Interviewer: A helix-borne tryptophan stands out at this site on a HIRAN domain-containing protein from Pseudomonadota. The target is: MNRRSFLSTLTALLGAGGASAATLSLGGQSNTEHRIELLRSPIAGFQYHDGETVWSQLRVADALQLIREADNVHDPRAVRVEWQGHILGYVPRLDNATISYLLDHQQNLQAYITALEESRNPWQRVTFTVHLAT

The starting nanobody is: QVQLQESGGGLVQAGGSLRLSCAASGNISSSYATGWYRQAPGKERELVAGIPSYGKTYYADSVKGRFTISRDNAKNTVYLQMNSLKPEDTAVYYCAVGDIGGYPDDDEEPYWGQGTQVTVSS

The predicted pose of the binder on its target:
């Protein structure tokens, strides 16, 4: 029922807008400049997780995964930052309200490393950004 | 309000040991990290060891296996046990509570002690 209705809607969208769907896909591929930046920040707590062990493998533009930790007893808005299954740290507590809200509402967020710096202060080593994909 | 009082610094020969203490006036919240920084002359202040609110205890690579950080919540005190001391460990050591190395909390700066000098002679 919902499956048939869903497939009919999807087929009509693709079928009726075949060239338009392809054009939208091509426009989507060229729409990287249209993503809405939500955050540009260091990774909080980098020194307290797996970041040191994977440091030499990190590269600028590497994708990061954002994992909601609603049951975190220290911060109910916690958002964990992972790289290839390794915990690197968290979205800073002061900056996580919008990101945690959007994740709780199943929005598609994209995150990636924007800068790497060798620093005596490990929380300054990795800078990342979060975008809302439209 | 938290005020921090450091003690235990001094002059020691290379290979020796010191134990730094940081007593807090007021309650150290379990939501805050606690730790030790050091600053040698002409160098940036660096995080030596930290106990986060959650996650793993941190040690700088230069002190791993030689230094041990600990916390006694009943005494509201943070310790740094420093063994096998080297001349390059010579610095002013600062106790810190709050945003210890990248978990910002409410735009509040960390609470800092006044520092205690550690001098390691060869």
């Amino acid at each position: 029922m919902n499956r048939r209705s869903f497939l009919s809607t999807l087929t009509a969208l693709l079928g009726a807008g075949g060239a338009s769907a392809a054009t939208l896909s091509l426009g989507g591929q060229s729409n990287t400049e249209h993503r809405i930046e939500l955050l540009r920040s260091p990774i909080a707590g980098f020194q307290y997780h797996d970041g040191e062990t994977v440091w030499s493998q990190l590269r600028v533009a590497d994708a990061l995964q954002l994992i909601r930790e609603a049951d975190n007893v220290h911060d109910p808005r916690a958002v964990r930052v992972e790289w290839q299954g390794h915990i690197l740290g968290y979205v800073p507590r002061l900056d996580n309200a919008t990101i945690s809200y959007l994740l709780d509402h199943q929005q598609n967020l994209q995150a990636y490393i924007t800068a790497l710096e060798e620093s005596r202060n490990p929380w300054q080593r990795v800078t990342f950004t979060v975008h809302l994909a439209t | 309000q938290v005020q921090l009082q450091e003690s235990g610094g001094g002059l020691v020969q290379a290979g020796g040991s010191l134990r730094l203490s940081c007593a807090a006036s007021g309650n150290i919240s379990s939501s805050y990290a606690t730790g030790w920084y050091r600053q040698a002359p002409g160098k940036e202040r660096e995080l030596v060891a930290g106990i986060p609110s959650y996650g793993k205890t941190y040690y700088a690579d230069s002190v791993k296996g030689r230094f041990t950080i600990s916390r006694d919540n009943a005494k509201n005190t943070v310790y740094l046990q420093m063994n096998s001391l080297k001349p390059e460990d010579t610095a002013v050591y600062y106790c810190a509570v709050g945003d210890i190395g990248g978990y910002p909390d409410d735009d509040e700066e960390p609470y800092w002690g006044q520092g205690t000098q550690v001098t390691v002679s060869s």

How should we read the results?

Designer: Every structure and binding change is computed, not measured. Numbering runs sequentially along each chain. Replaced positions are the binder's, and the residues they touch are the target's, including that tryptophan, W123.

Interviewer: We begin in CDR3 with G to Y at position 101, G to L at 102 and Y to R at 103. The old residues only graze G45, W123 and A44. Does the hold weaken?

Designer: No, the predicted hold becomes far firmer, and this becomes the parent sequence. The pose shifts. Y101 hydrogen-bonds to N72, packs against H74, Y90 and R93, and pairs backbones with R93. L102 rests on R93 and L94. R103 lies against P42 and P92, hydrogen-bonds to S41 and forms a salt bridge with D95. Together they probably fill underused surface with complementary chemistry.

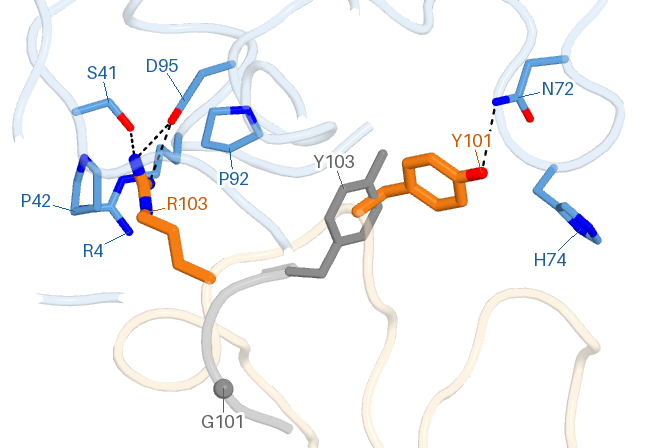
Positions 103 (Y to R) and 101 (G to Y) near target N72, H74 and D95, with old side chains gray, new ones orange and target residues blue. These views use one predicted model apiece and draw its polar contacts as dashes; a bond that most other predictions lack is treated as absent in the text.

Interviewer: Next come D to L at 99, Y to W at 101 and D to E at 106. D99 bridges to R93, Y101 bonds to N72, and D106 has no steady partner. Is binding impaired?

Designer: Yes, severely in the prediction, with no reliable pose. Leucine cannot make the salt bridge and tryptophan lacks the hydroxyl, so either might matter.

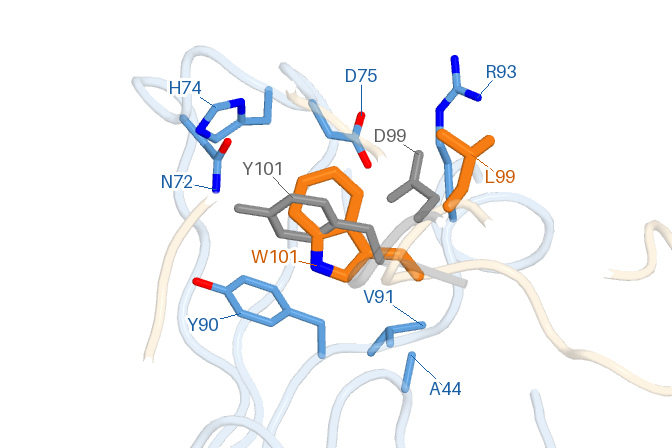
Y to W at 101 and D to L at 99, near target N72, Y90 and R93.

Interviewer: Take K to Q at 56, Y to I at 101, R to Y at 103 and P to H at 104. The old partners include D50, N72, D95 and W123, respectively. Should this bind worse?

Designer: Yes, it is expected to be far worse. In a shifted pose, Q56 keeps its backbone bond to Y48, I101 meets D75 and Y90, Y103 moves to W123, and H104 grazes the target's R3. Losing the salt bridges to D50 and D95 probably contributes.

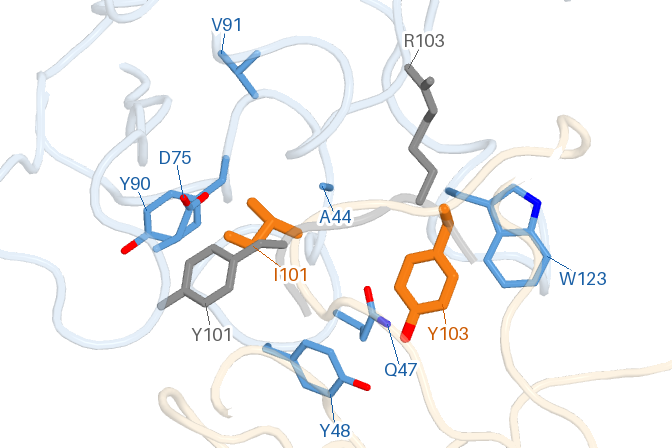
Y to I at 101 and R to Y at 103, near target D75, Y90 and W123.

Interviewer: Now S to A at 30, P to F at 52, Y to R at 101 and D to H at 106. S30 bonds to H74, P52 touches Y48, Y101 touches Y90, and D106 is free. What is the impact?

Designer: Predicted binding strength falls sharply, and no dependable pose emerges. Arginine at 101 might be repelled by the target's R93.

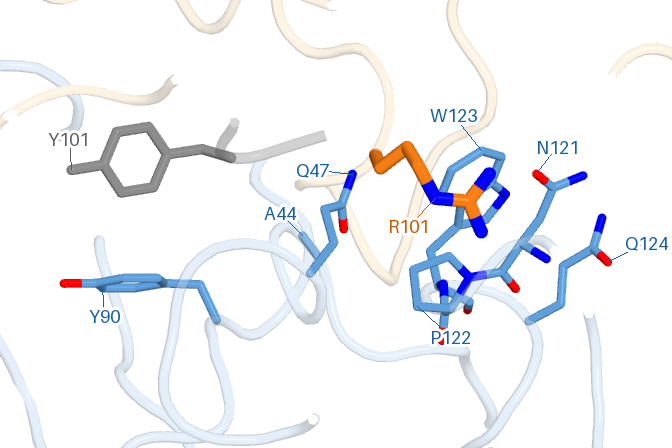
Y to R at 101, overlaid on the parent's pose, with target Q47, Y90 and W123.

Interviewer: Consider S to A at 30, T to K at 57, Y to F at 101 and P to G at 104. S30 bonds to H74 and Y101 to N72, T57 is free, and P104 touches W123. Is affinity lost?

Designer: Yes, much predicted affinity is lost, and the placement is uncertain. Two hydroxyls disappear and glycine may loosen the loop, but these effects cannot be separated.

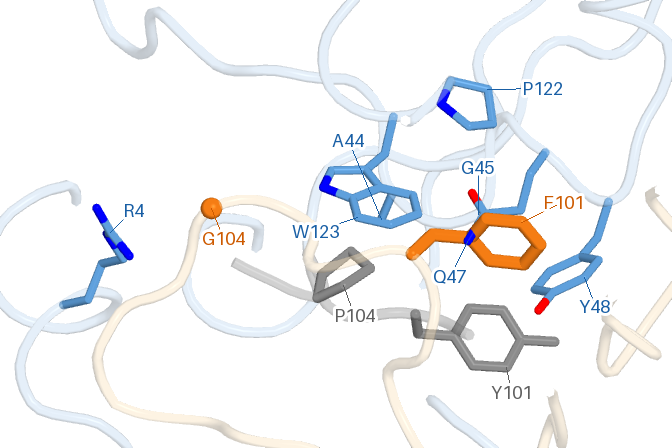
Y to F at 101 and P to G at 104, overlaid on the parent's pose, near target Y48 and W123.

Interviewer: What about Y to I at 54, Y to G at 101 and L to G at 102? Y54 brushes H74, while the others cover R93 and its surroundings. Does the grip loosen?

Designer: Yes, the modelled grip is far weaker, without a trustworthy pose. Restoring both glycines presumably strips away the first round's packing.

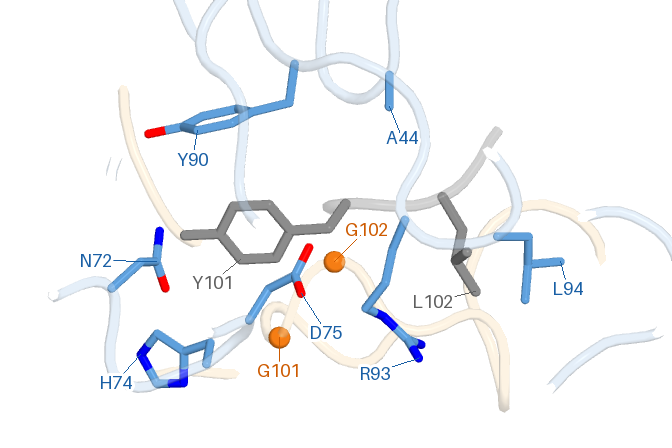
Y to G at 101 and L to G at 102, overlaid on the parent's pose, near target Y90, R93 and L94.

Interviewer: Then come Y to G at 101, L to W at 102, R to Y at 103 and E to Y at 109. The first three span N72, L94 and D95; E109 is free. Does binding suffer?

Designer: Yes, heavily by prediction. The binder repositions, with W102 on A44, P92 and R93, Y103 on Y48, and G101 and Y109 scarcely engaged. New aromatic packing apparently cannot replace the lost polar bonds.

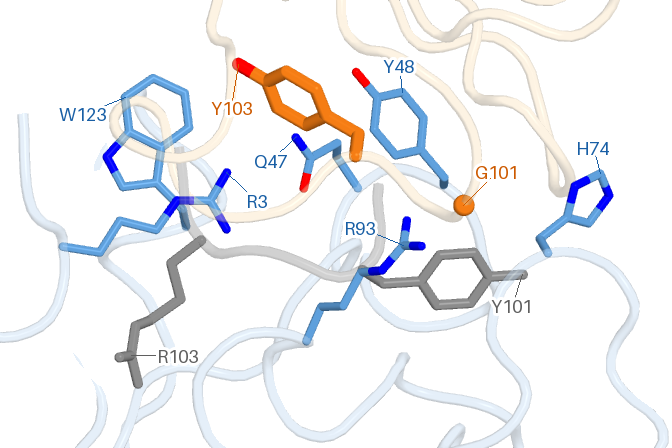
R to Y at 103 and Y to G at 101, with the parent overlaid on the new pose, near target Y48, H74 and R93.

Interviewer: This round has S to N at 29, I to L at 51, R to Y at 103 and E to D at 108. I51 skims Y48, R103 bridges to D95, and the others are free. Should it fare worse?

Designer: Yes, predicted binding is far below the parent's. The pose moves and Y103 lands on W123. The other replacements are mild and keep their minimal roles, so losing arginine is the likeliest cause, though unproven.

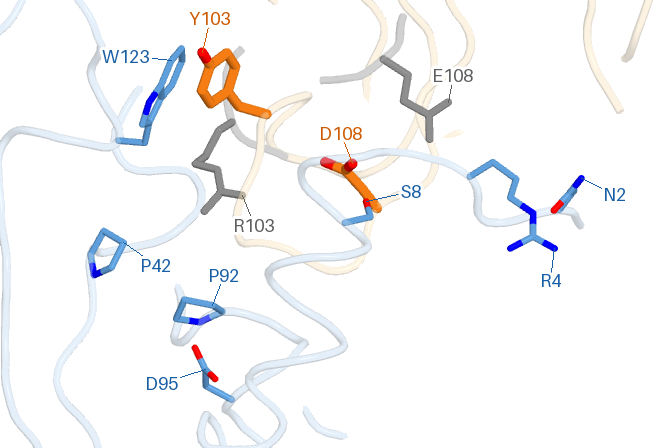
R to Y at 103 and E to D at 108, with target P42, D95 and W123.

Interviewer: Take A to W at 33, G to W at 50, Y to S at 54 and L to W at 102. A33 and G50 lie by Y48, Y54 by H74, and L102 on R93 and L94. What is the effect?

Designer: Computed binding drops steeply, with no credible pose. Tryptophans may overcrowd the space beside Y48.

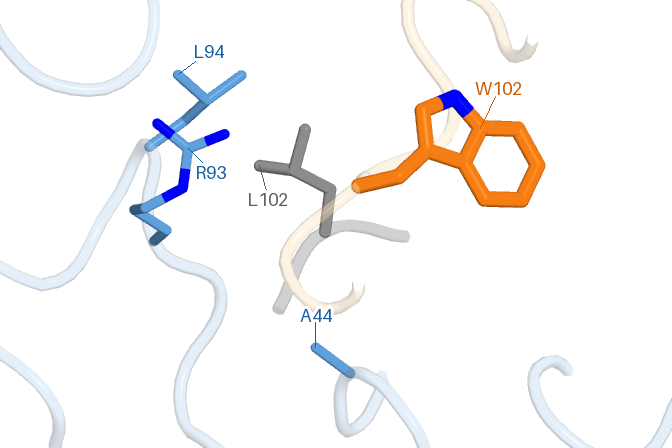
L to W at 102, overlaid on the parent's pose, near target A44, R93 and L94.

Interviewer: Next are A to G at 33, Y to I at 101 and D to N at 105. A33 touches Y48, Y101 bonds to N72, and D105 bonds to W123 and Q124. Does affinity fall?

Designer: Yes, predicted affinity falls a long way, and the pose is unresolved. Isoleucine offers neither ring nor hydroxyl, which may contribute.

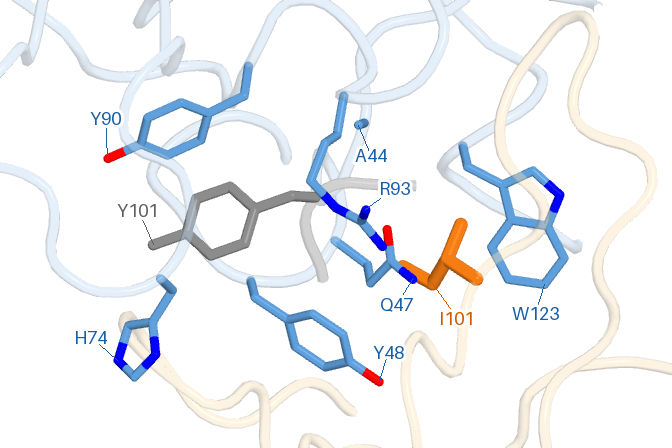
Y to I at 101, overlaid on the parent's pose, near target H74, Y90 and R93.

Interviewer: Now S to G at 30, Y to R at 58, Y to G at 101 and D to G at 106. S30 and Y101 meet H74, Y58 covers Q47, Y48 and P122, and D106 is free. Is the hold reduced?

Designer: Yes, greatly in the model, which finds no convincing pose. Removing two packing rings plausibly undermines both patches.

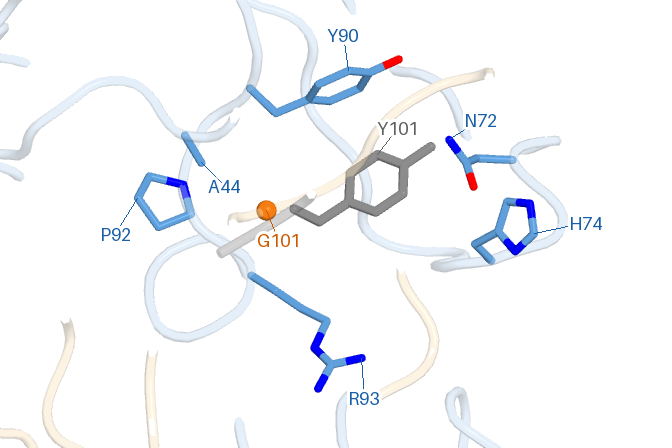
Y to G at 101, near target N72, H74 and Y90.

Interviewer: Consider S to H at 31, I to Y at 100, L to F at 102 and D to S at 105. S31 touches H74, I100 touches Y48 and pairs backbones with G45, L102 covers L94, and D105 bonds to W123. Is binding harmed?

Designer: Yes, the predicted harm is large. Y100 turns to N72, D75 and Y90, giving up the G45 bond. H31 and F102 make only glancing contact, and S105 nothing steady. Larger side chains seem to disturb the loop's seating.

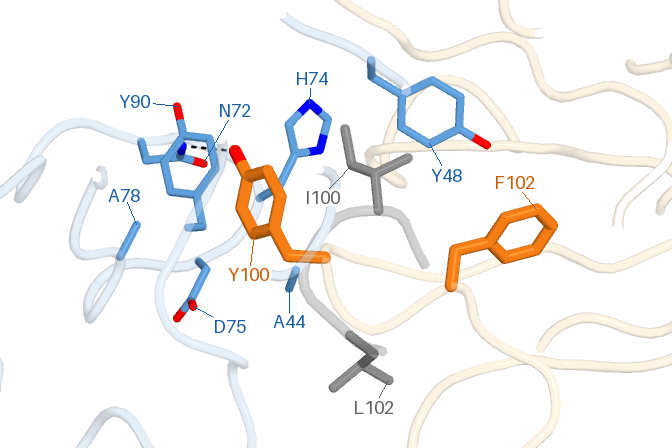
I to Y at 100 and L to F at 102, near target Y48, N72 and Y90.

Interviewer: Take S to N at 30, I to V at 100, D to F at 105 and E to Q at 108. S30 bonds to H74, I100 to G45, and D105 to W123 and Q124; E108 is free. Should this bind worse?

Designer: No, it is predicted to bind far better and becomes the parent sequence. V100 keeps the G45 bond and Y48 packing, N30 only brushes H74, and Q108 stays free. F105 packs against W123, and the binder's D107 gains L94. Aromatic contact with tryptophan is a plausible reason, but no replacement is isolated.

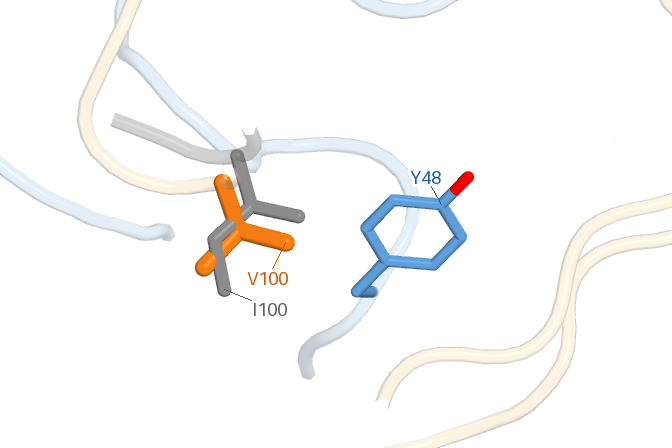
I to V at 100, beside target Y48.

Interviewer: Then come S to Q at 29, K to Q at 56 and R to T at 103. S29 grazes H74, while K56 and R103 bridge to D50 and D95. What happens to binding?

Designer: Its predicted strength decreases greatly, and the pose shifts. Q29 is free, Q56 keeps its backbone bond, and T103 reaches only P42. Leaving both aspartates unpaired is the likely cost.

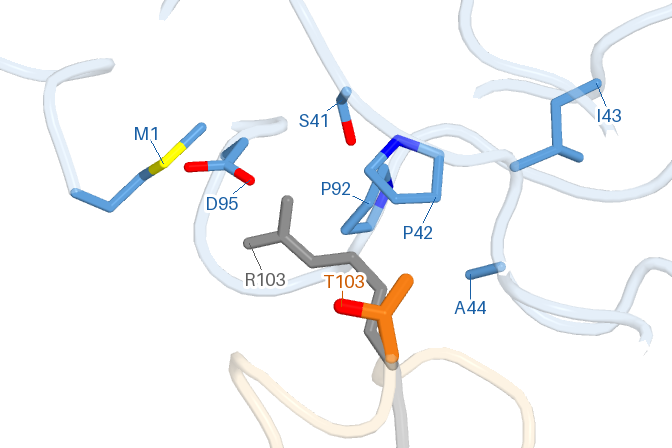
R to T at 103, near target S41, P42 and D95.

Interviewer: What about A to S at 33, I to V at 51, Y to T at 58 and Y to W at 101? The first three border Y48, and Y101 bonds to N72. Is affinity lost?

Designer: Yes, a large loss is predicted, with no secure pose. Both tyrosines may supply shapes their replacements cannot match.

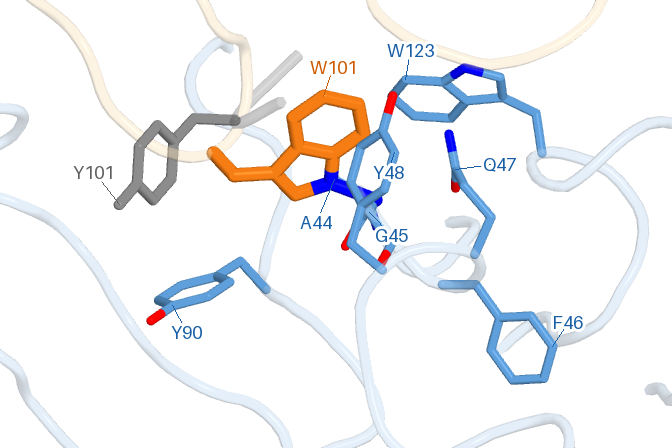
Y to W at 101, with target Y48, Y90 and W123.

Interviewer: Now N to Q at 30, S to H at 31 and K to H at 56. The first two lie by H74, and K56 bridges to D50. Does the hold slacken?

Designer: Yes, the computed hold is far weaker. Q30 gains a backbone bond to H74, which H31 skims, and H56 packs on Y48 and H49 and hydrogen-bonds to D50. However, the pose shifts, and losing the salt bridge and V100's bond to G45 may outweigh those gains.

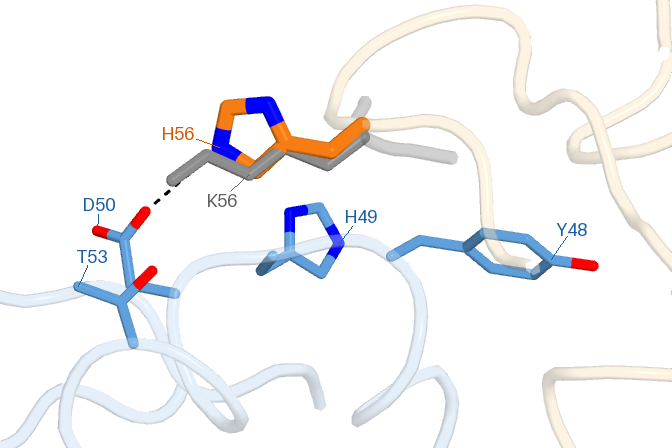
K to H at 56, near target Y48, H49 and D50.

Interviewer: Consider Y to T at 58, L to R at 102 and D to Q at 107. Y58 covers Q47, Y48, E52 and P122, L102 touches R93 and L94, and D107 touches L94. Is binding impaired?

Designer: Yes, strongly in the prediction. T58 retains only Q47 and Y48, and Q107 lets go. R102 keeps leucine's partners but brings positive charge beside R93. Reduced packing and repulsion could both contribute.

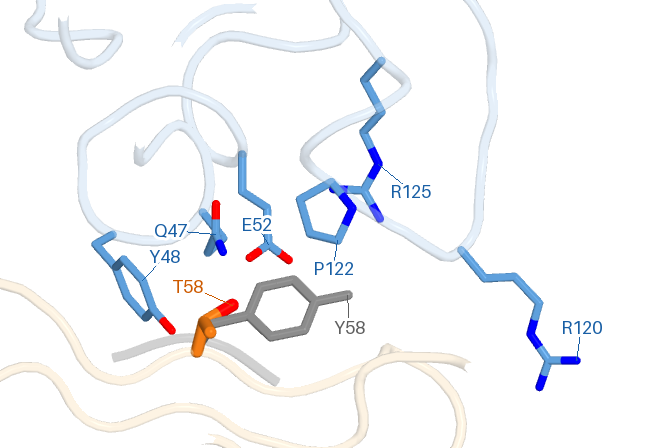
Y to T at 58, near target Q47, Y48, E52 and P122.

Interviewer: Take K to R at 56, Y to S at 101, L to T at 102 and R to K at 103. Their partners include D50, N72, L94 and D95, respectively. Should this bind worse?

Designer: Yes, far worse by prediction. R56 preserves lysine's contacts, but in the shifted pose S101 and T102 merely brush W123, and K103 has no steady partner. Keeping the charge at 103 seems insufficient when its neighbours shrink.

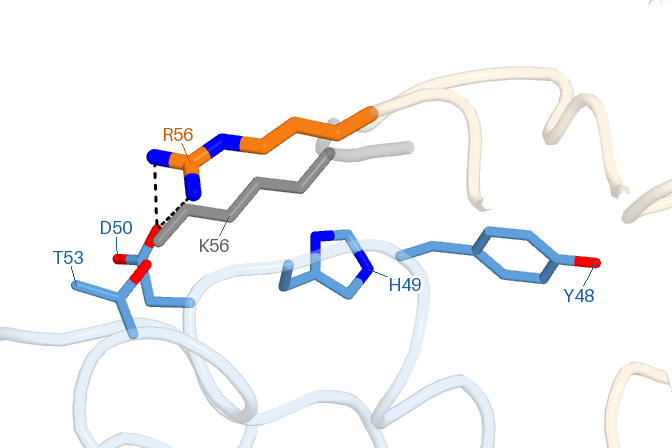
K to R at 56, near target Y48, H49 and D50.

Interviewer: Which design comes out best?

Designer: The one combining rounds one and thirteen, with a confidently modelled interface and far better predicted binding than the start: QVQLQESGGGLVQAGGSLRLSCAASGNISNSYATGWYRQAPGKERELVAGIPSYGKTYYADSVKGRFTISRDNAKNTVYLQMNSLKPEDTAVYYCAVGDVYLRPFDDQEPYWGQGTQVTVSS

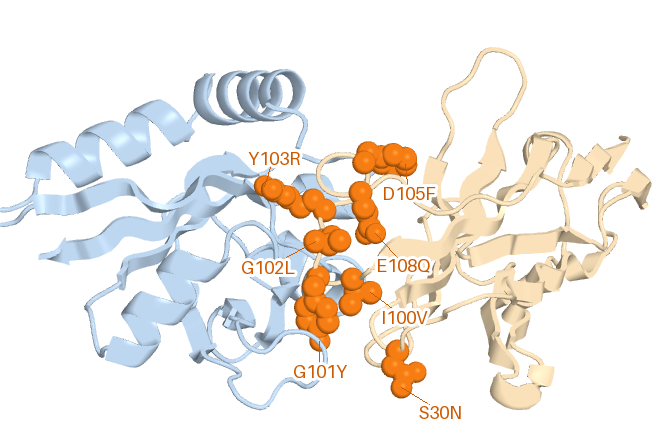
The final complex, with the target pale blue, the binder pale orange and side chains differing from the start as orange spheres.

Interviewer: What does this target want from a binder?

Designer: The predictions favor a CDR3 with a compact aliphatic residue at 100 against Y48, tyrosine at 101 by N72, H74 and Y90, leucine at 102 on R93 and L94, and proline and phenylalanine at 104 and 105 against W123. They favor paired charges, with the binder's K56, D99 and R103 facing the target's D50, R93 and D95. Around Y48, they favor tyrosine at 58 and small residues at 33 and 50. They disfavor replacing Y101 or R103, crowding Y48, and putting positive charge beside R93. Because replacements always come in groups, each single-position preference remains an inference.